The target is a DUF58 domain-containing protein, or possibly a single domain of it.

Target sequence: MATVTFRDETATGKPIEEFMLPDLPENISARELVRLRVREEVARYNAAPSPRFNGLVRPVDAEVELNGYRMDAKRRIDWEKQADAAERAFRRNGFLLLVGERQVDDLSEMIDLTVDPVVSFIKLVPLVGG

Starting minibinder sequence: DAQRERILRYLGKSFRKALREYRADRRNGASPEILEEDRERLKNLAEQIALYGDPGLLDLVKKAYREVFEDDQ

Modelled complex:
């Protein structure tokens, strides 16, 4: 079993947030890594919902704001739908995925978690006019 | 500065992969929907790369953009 450090970074490589998940299989798909990352952030949000969700991707019906996504104050997020949205966003290059310093660009790629357990999500700058 | 170069390397790798996928899909007669998805990925990456202004990578992007959006008409 492996422990993974999930890390969000800016496009300049500065850390935004990180957390660890223990007890992962030593070999896992990039898809499963993305889904686990999203499940954790949704669980944190649902435990103390607020008007702004600062997650990896936009929830359904949320408005994009400068610092996140606008939410109803009592709204909960369905983590499975959110994970599906994250997979779609990855395929459209909405964020970059790294294992250590190696870029992973295919969700079907199997990842060896025993060699470098830091998995980074590079959040790209929102484009003007979007 | 070293961190900007790092991110540009990752964006460049993504762009080259997306370009390879577009070229393969075009050769294999992929559906218009698939080709449009390929073009969308390339456009998004090109826009991100332009934000960081690397001249060498921008040249690659300009040449590829012409191939993808101008020569496929």
């Amino acid at each position: 079993m492996a422990t993974v450090t999930f890390r969000d970074e800016t496009a300049t490589g500065k850390p935004i947030e990180e957390f660890m998940l223990p007890d992962l299989p030593e070999n896992i798909s990039a898809r499963e890594l993305v889904r686990l990352r999203v499940r954790e952030e949704v669980a944190r949000y649902n435990a103390a919902p607020s008007p702004r969700f600062n997650g990896l991707v936009r929830p359904v019906d949320a408005e994009v704001e400068l610092n996140g996504y606008r939410m109803d104050a009592k709204r909960r997020i369905d983590w499975e739908k959110q994970a599906d949205a994250a997979e779609r966003a990855f395929r459209r290059n909405g964020f970059l995925l790294l294992v250590g310093e190696r870029q992973v660009d295919d969700l079907s790629e199997m990842i060896d978690l025993t060699v470098d357990p830091v998995v980074s999500f590079i959040k790209l700058v929102p484009l003007v006019g979007g | 500065d070293a961190q900007r170069e790092r991110i540009l390397r990752y964006l460049g790798k993504s762009f080259r992969k997306a370009l390879r996928e577009y070229r393969a899909d075009r050769r294999n007669g992929a559906s218009p929907e698939i080709l449009e998805e390929d073009r969308e990925r390339l456009k998004n990456l090109a826009e991100q790369i332009a934000l960081y202004g690397d001249p060498g990578l921008l040249d690659l992007v300009k040449k590829a953009y012409r191939e993808v959006f101008e020569d496929d008409q």

All structures and effects reported here are computed predictions, and none has been measured.

What happens when S14W and K17E alter the binder's first helix, where S14 hydrogen-bonds to target Q103 and K17 lies against target D105? The variant ranks far worse than the starting design, which remains the baseline. It has no reliably predicted placement on the target, so its contacts are unknown. Tryptophan may be too bulky for the serine's spot, and glutamate may repel D105.

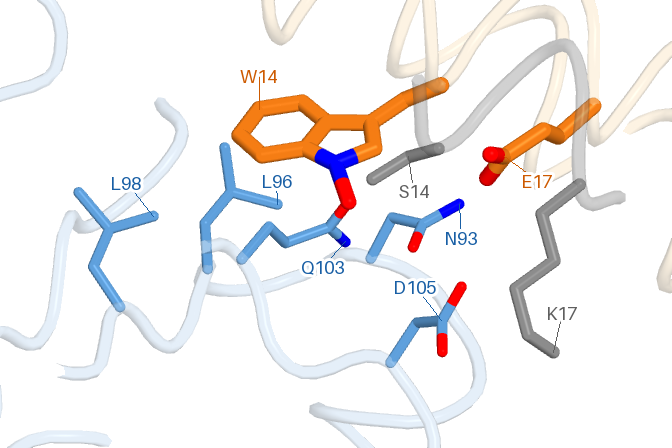
S14W and K17E near target Q103 and D105, with old side chains gray, new ones orange and target residues blue, as in all the close-ups. In every panel, a dashed line is a polar contact in that particular model; only those that persist from model to model count as bonds in the text.

How does the binder fare with I7P and S14A, given that I7 rests against target A11 and I122, and S14 bonds to target Q103? It ranks much lower, and its position on the target becomes uncertain. Proline can disrupt a helix, while alanine lacks serine's hydrogen-bonding hydroxyl. Either swap could account for the drop.

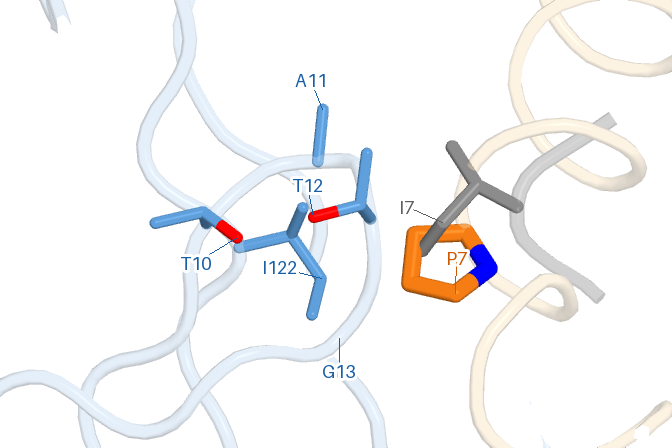
I7P beside target A11, T12 and I122.

In the binder's second helix, L45 contacts target N93 and L51 contacts target V125. What do L45F and L51I do together? They are predicted to impair binding. No dependable complex emerges to show why, though a rigid ring and a side chain branched near the backbone may fit less well than the leucines.

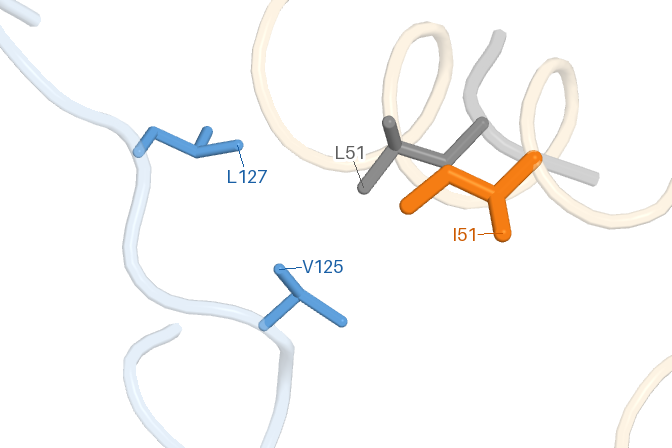
L51I near target V125 and L127.

Binder Q3, early in the first helix, touches target T12. What follows if Q3F is paired with S14A, at the serine that bonds to target Q103? This variant ranks far below the baseline, with no trustworthy binding arrangement. S14A has now appeared in two large drops, which suggests that the hydroxyl matters, although another swap accompanies it each time.

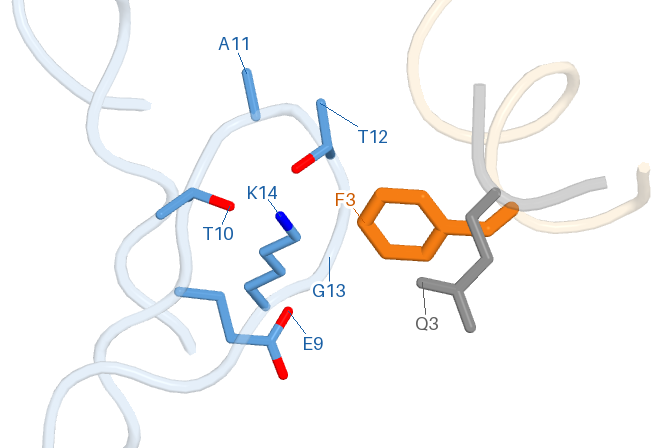
Q3F near target T12 and G13.

R4 sits in the binder's first helix and makes no consistent contact with the target. What is the effect of R4T alone? The variant ranks better and becomes the baseline. Threonine makes no consistent contact either, so the interface contacts leave the gain unexplained.

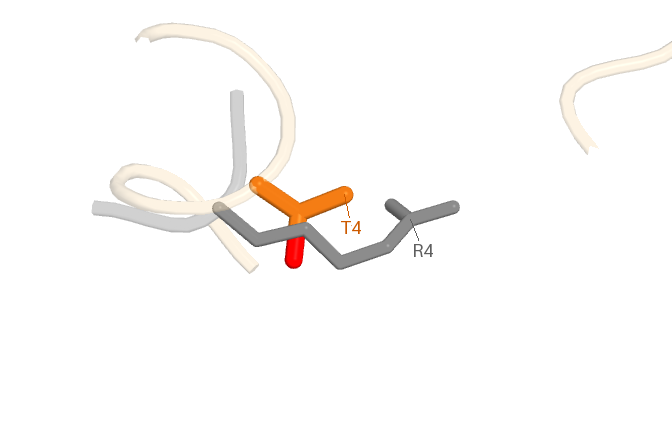
R4T, with no target residue close enough to be drawn.

Binder L11 lies against target L124, K13 touches target Q103 and hydrogen-bonds to its backbone, and E40 in the second helix has no regular partner. How do L11I, K13R and E40I affect the ranking? It rises, and all three are carried forward.

I11 only grazes target L96 and L124. R13 hydrogen-bonds to target Q103 and forms a salt bridge with target D105, while I40 settles against target R92. Elsewhere, binder E37 gains a salt bridge to target R92, R41 a backbone hydrogen bond to target N93, and Y52 a contact with target T12. Some first-helix contacts fade, including Q3's with target T12. Arginine's reach and isoleucine's fit against the hydrocarbon stem of R92 may both help, but no swap can be credited separately.

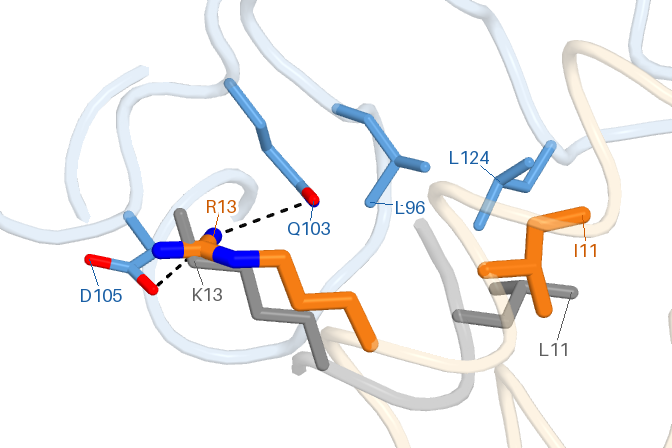
K13R and L11I near target L96, Q103, D105 and L124.

Binder R13 now engages target Q103 and D105, and L45 still touches target N93. Where does a variant with R13Q and L45R rank? Far lower than the baseline. Q13 holds no lasting contact, and binder S14 and Y10 lose hydrogen bonds to target Q103 and E101, respectively. R45 does bond to the backbone of target N93 and touches target L96, but this apparently fails to offset the weakened polar network along the first helix.

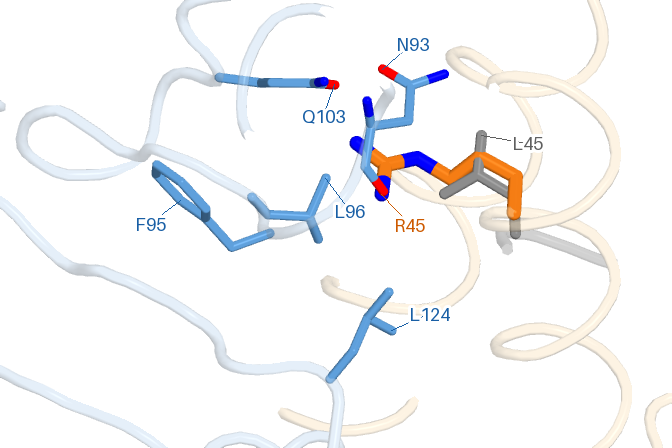
L45R near target N93, L96 and L124.

Q48, in the binder's second helix, rests against target L124, while F69 in the third has no stable target contact. What comes of Q48P with F69H? The pair is predicted to improve binding and joins the baseline. P48 just brushes target A11 and L124, and H69 stays out of the interface. Binder R41 gains contact with target N93, and N44 with target V125. Proline often strains a helix, but here a small repositioning may suit the neighboring residues. The contribution of each swap is unresolved.

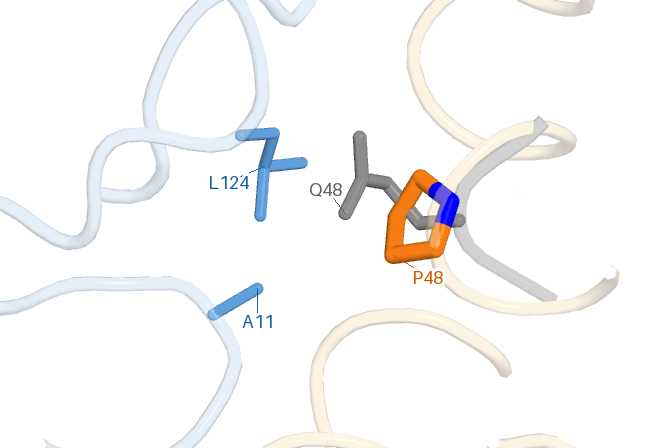
Q48P beside target A11 and L124.

By now binder Q3 only skims target T12 and G13, and neither R26 in the first helix nor L58 in the third holds a target contact. How does a variant with Q3D, R26Y and L58K compare? It ranks about the same, so the baseline stays. D3 lightly touches target T12, the other two remain unengaged, and binder I7 loses its contact with T12. These positions probably contribute little to the interface.

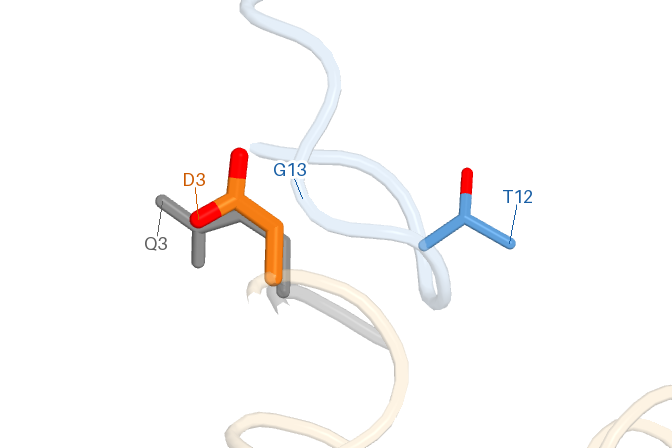
Q3D near target T12 and G13.

Binder I7 nestles against target A11, T12 and I122. Y10 lies on target L98 and Q103 and hydrogen-bonds to both the side chain and backbone of target E101. What is predicted for I7D with Y10S? Binding is predicted to be severely impaired. D7 still touches target I122 and bonds to the backbone of target G13, but it brings a negative charge close to target E9. S10 makes only faint contacts and loses the E101 bonds. Charge repulsion and the loss of a large ring likely outweigh the new contacts made by binder T4 and I11.

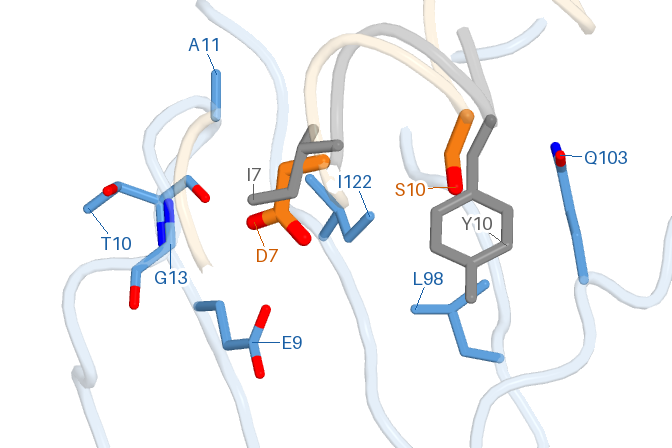
I7D and Y10S near target E9, G13, L98, Q103 and I122.

Binder S14 bonds to target Q103, R41 lies along target R91, R92 and N93 with a backbone hydrogen bond to N93, and Y52 touches target T12. What results from S14Y, R41I and Y52H? The ranking falls steeply, and the binder cannot be placed with confidence. Both larger and smaller replacements for S14 have now accompanied large losses, consistent with a need for a small polar side chain, though the other two swaps may share the blame.

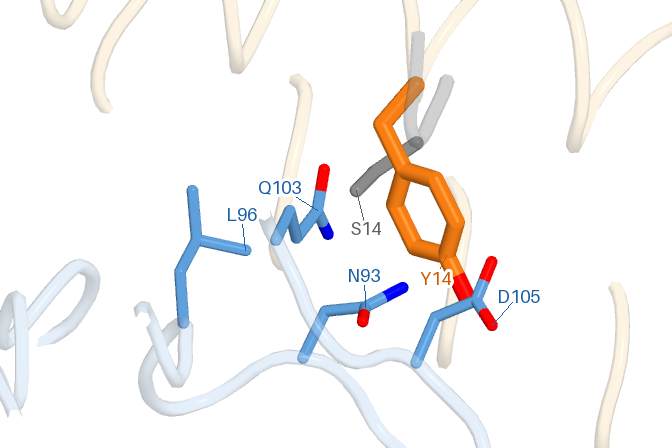
S14Y near target L96, Q103 and D105.

Binder R6 forms salt bridges with target E9 and E101, and binder E37 forms one with target R92. How does the design respond to R6F and E37A? It ranks worse. F6 merely leans on target E101, A37 has no persistent contact, and binder Y10 loses its hydrogen bond to the E101 side chain. Neither new residue can pair with a charge, so the missing salt bridges are a likely cause.

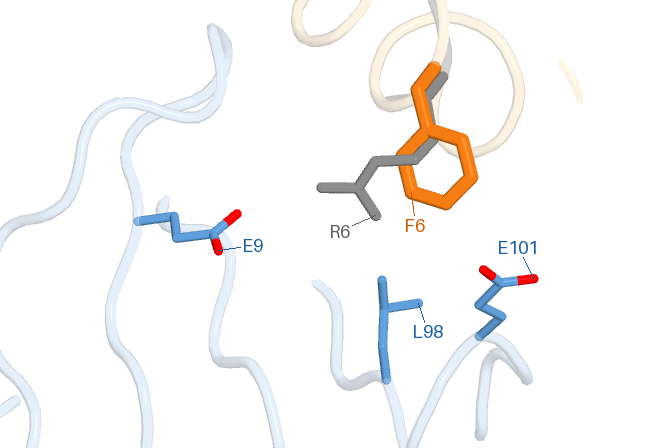
R6F near target E9, L98 and E101.

A18, in the binder's first helix, is in slight contact with target N93, which L45 also touches, and E37 pairs with target R92. What do A18V, E37M and L45R bring? A much lower rank, with no convincing placement on the target. Methionine cannot keep the salt bridge, and valine and arginine may crowd the loop around N93. Both variants containing L45R rank far lower, though neither isolates it.

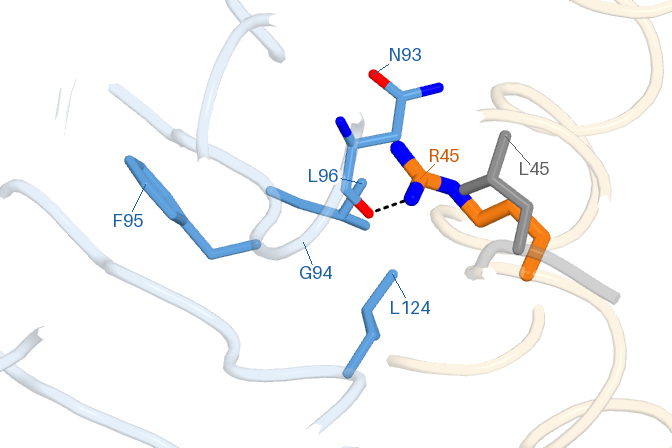
L45R near target N93, G94 and L96.

What does Q3D do on its own, at the binder position that skims target T12 and G13? The ranking is essentially unchanged, and the baseline is kept. Aspartate makes the same light contacts, while binder I7 again loses touch with target T12. This edge position seems to tolerate a negative charge.

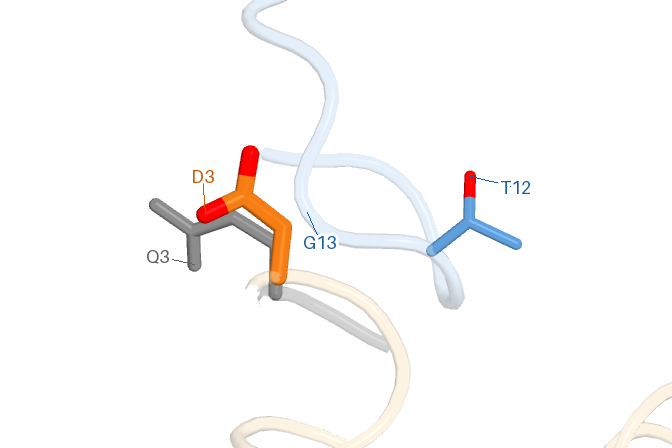
Q3D beside target T12 and G13.

Binder L8 lies in the first helix without a regular target partner. How does L8M rank? About level with the baseline, so it is not adopted. Methionine just reaches target A11, and such a glancing contact probably adds too little to matter.

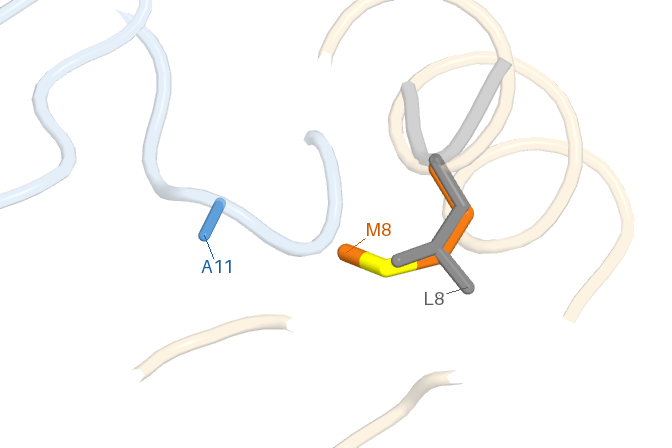
L8M near target A11.

In the baseline, binder R13 hydrogen-bonds to target Q103, A18 grazes target N93, and R41 lies along target R91, R92 and N93. What is the outcome of R13M, A18L and R41A? The variant ranks far worse. M13 has no lasting contact, and L18 touches N93 no more than alanine does. A41 keeps the backbone hydrogen bond to N93 but otherwise rests only on R92. Binder K17 gains a salt bridge to target D105, which seemingly cannot make up for the lost arginine contacts.

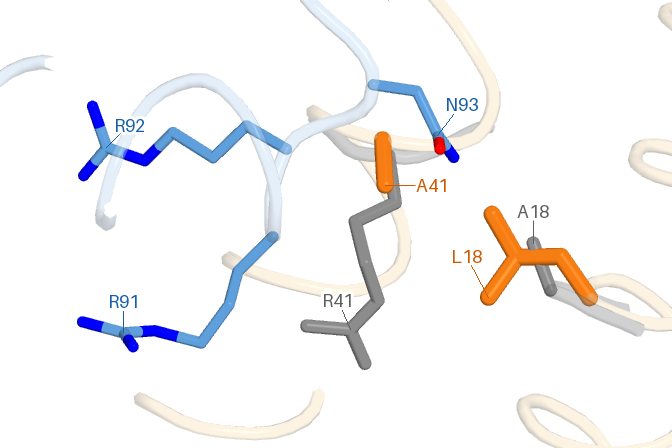
R41A and A18L near target R91, R92 and N93.

Binder A18 and L45 both meet target N93, the alanine only lightly. What happens with A18P and L45F? Predicted binding is greatly impaired. P18 still grazes N93, and F45 reaches target L124 as well as N93. However, binder R13 loses its bond to target Q103, K17 leaves target D105, and R41 no longer rests against N93. Proline may distort the first helix, or the ring may displace its neighbors.

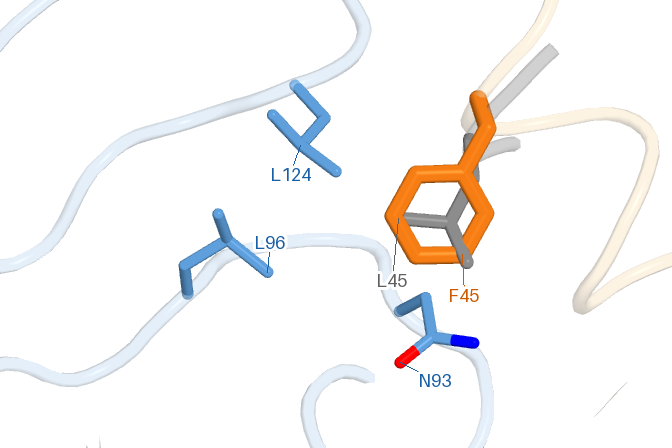
L45F near target N93, L96 and L124.

Binder Q3 skims target T12 and G13, Y10 lies on target L98 and Q103 while bonding to target E101, and N44 bonds to the backbone of target R92 and touches target V125. How do Q3T, Y10H and N44W fare? They rank lower than the baseline. T3 contacts target G13. H10 stays against L98 and Q103 but hydrogen-bonds to Q103 instead of E101, and binder R6 also loses its salt bridge to E101. W44 spreads over target N93, V125 and P126 without the bond to R92. The added surface probably does not repay the lost polar interactions.

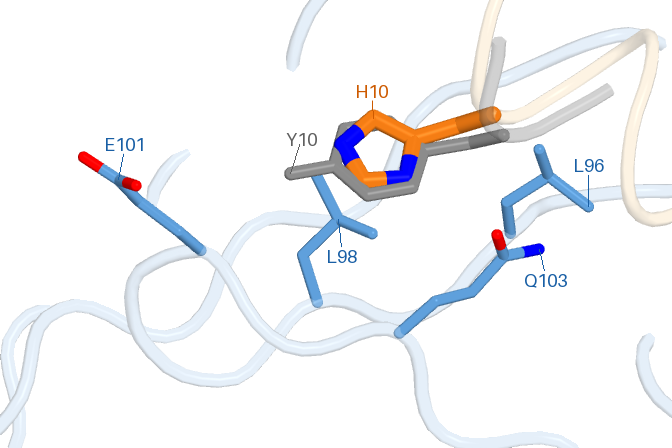
Y10H near target L98, E101 and Q103.

The best design overall carries R4T, L11I, K13R, E40I, Q48P and F69H. It ranks far better than the start, and its interface is confidently predicted.

Final sequence: DAQTERILRYIGRSFRKALREYRADRRNGASPEILEEDRIRLKNLAEPIALYGDPGLLDLVKKAYREVHEDDQ

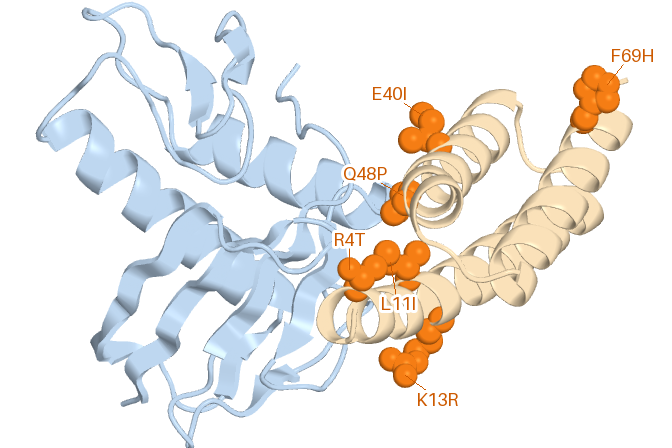
The final complex, with the target pale blue, the binder pale orange and the side chains that differ from the start as orange spheres.

Since most swaps come in groups, the preferences at single positions are inferences. In the binder's first helix, the predictions favor a positive R6 facing target E9 and E101, hydrophobic I7 and I11 against target I122 and L124, and Y10, whose ring covers target L98 while it bonds to E101. They also favor hydrogen-bonding R13 and a small polar S14 at target Q103, with K17 beside target D105.

In the second helix, they favor an acidic E37 and a nonpolar I40 at target R92, a long R41 along target R91 to N93, a polar N44 for the backbone of R92, leucine at 45 against target N93, and Y52 against target T12. The predictions disfavor negative charge near target E9, proline at binder positions 7 and 18, bulkier residues at 14, 18 and 45, and trading established salt bridges or hydrogen bonds for extra nonpolar contact.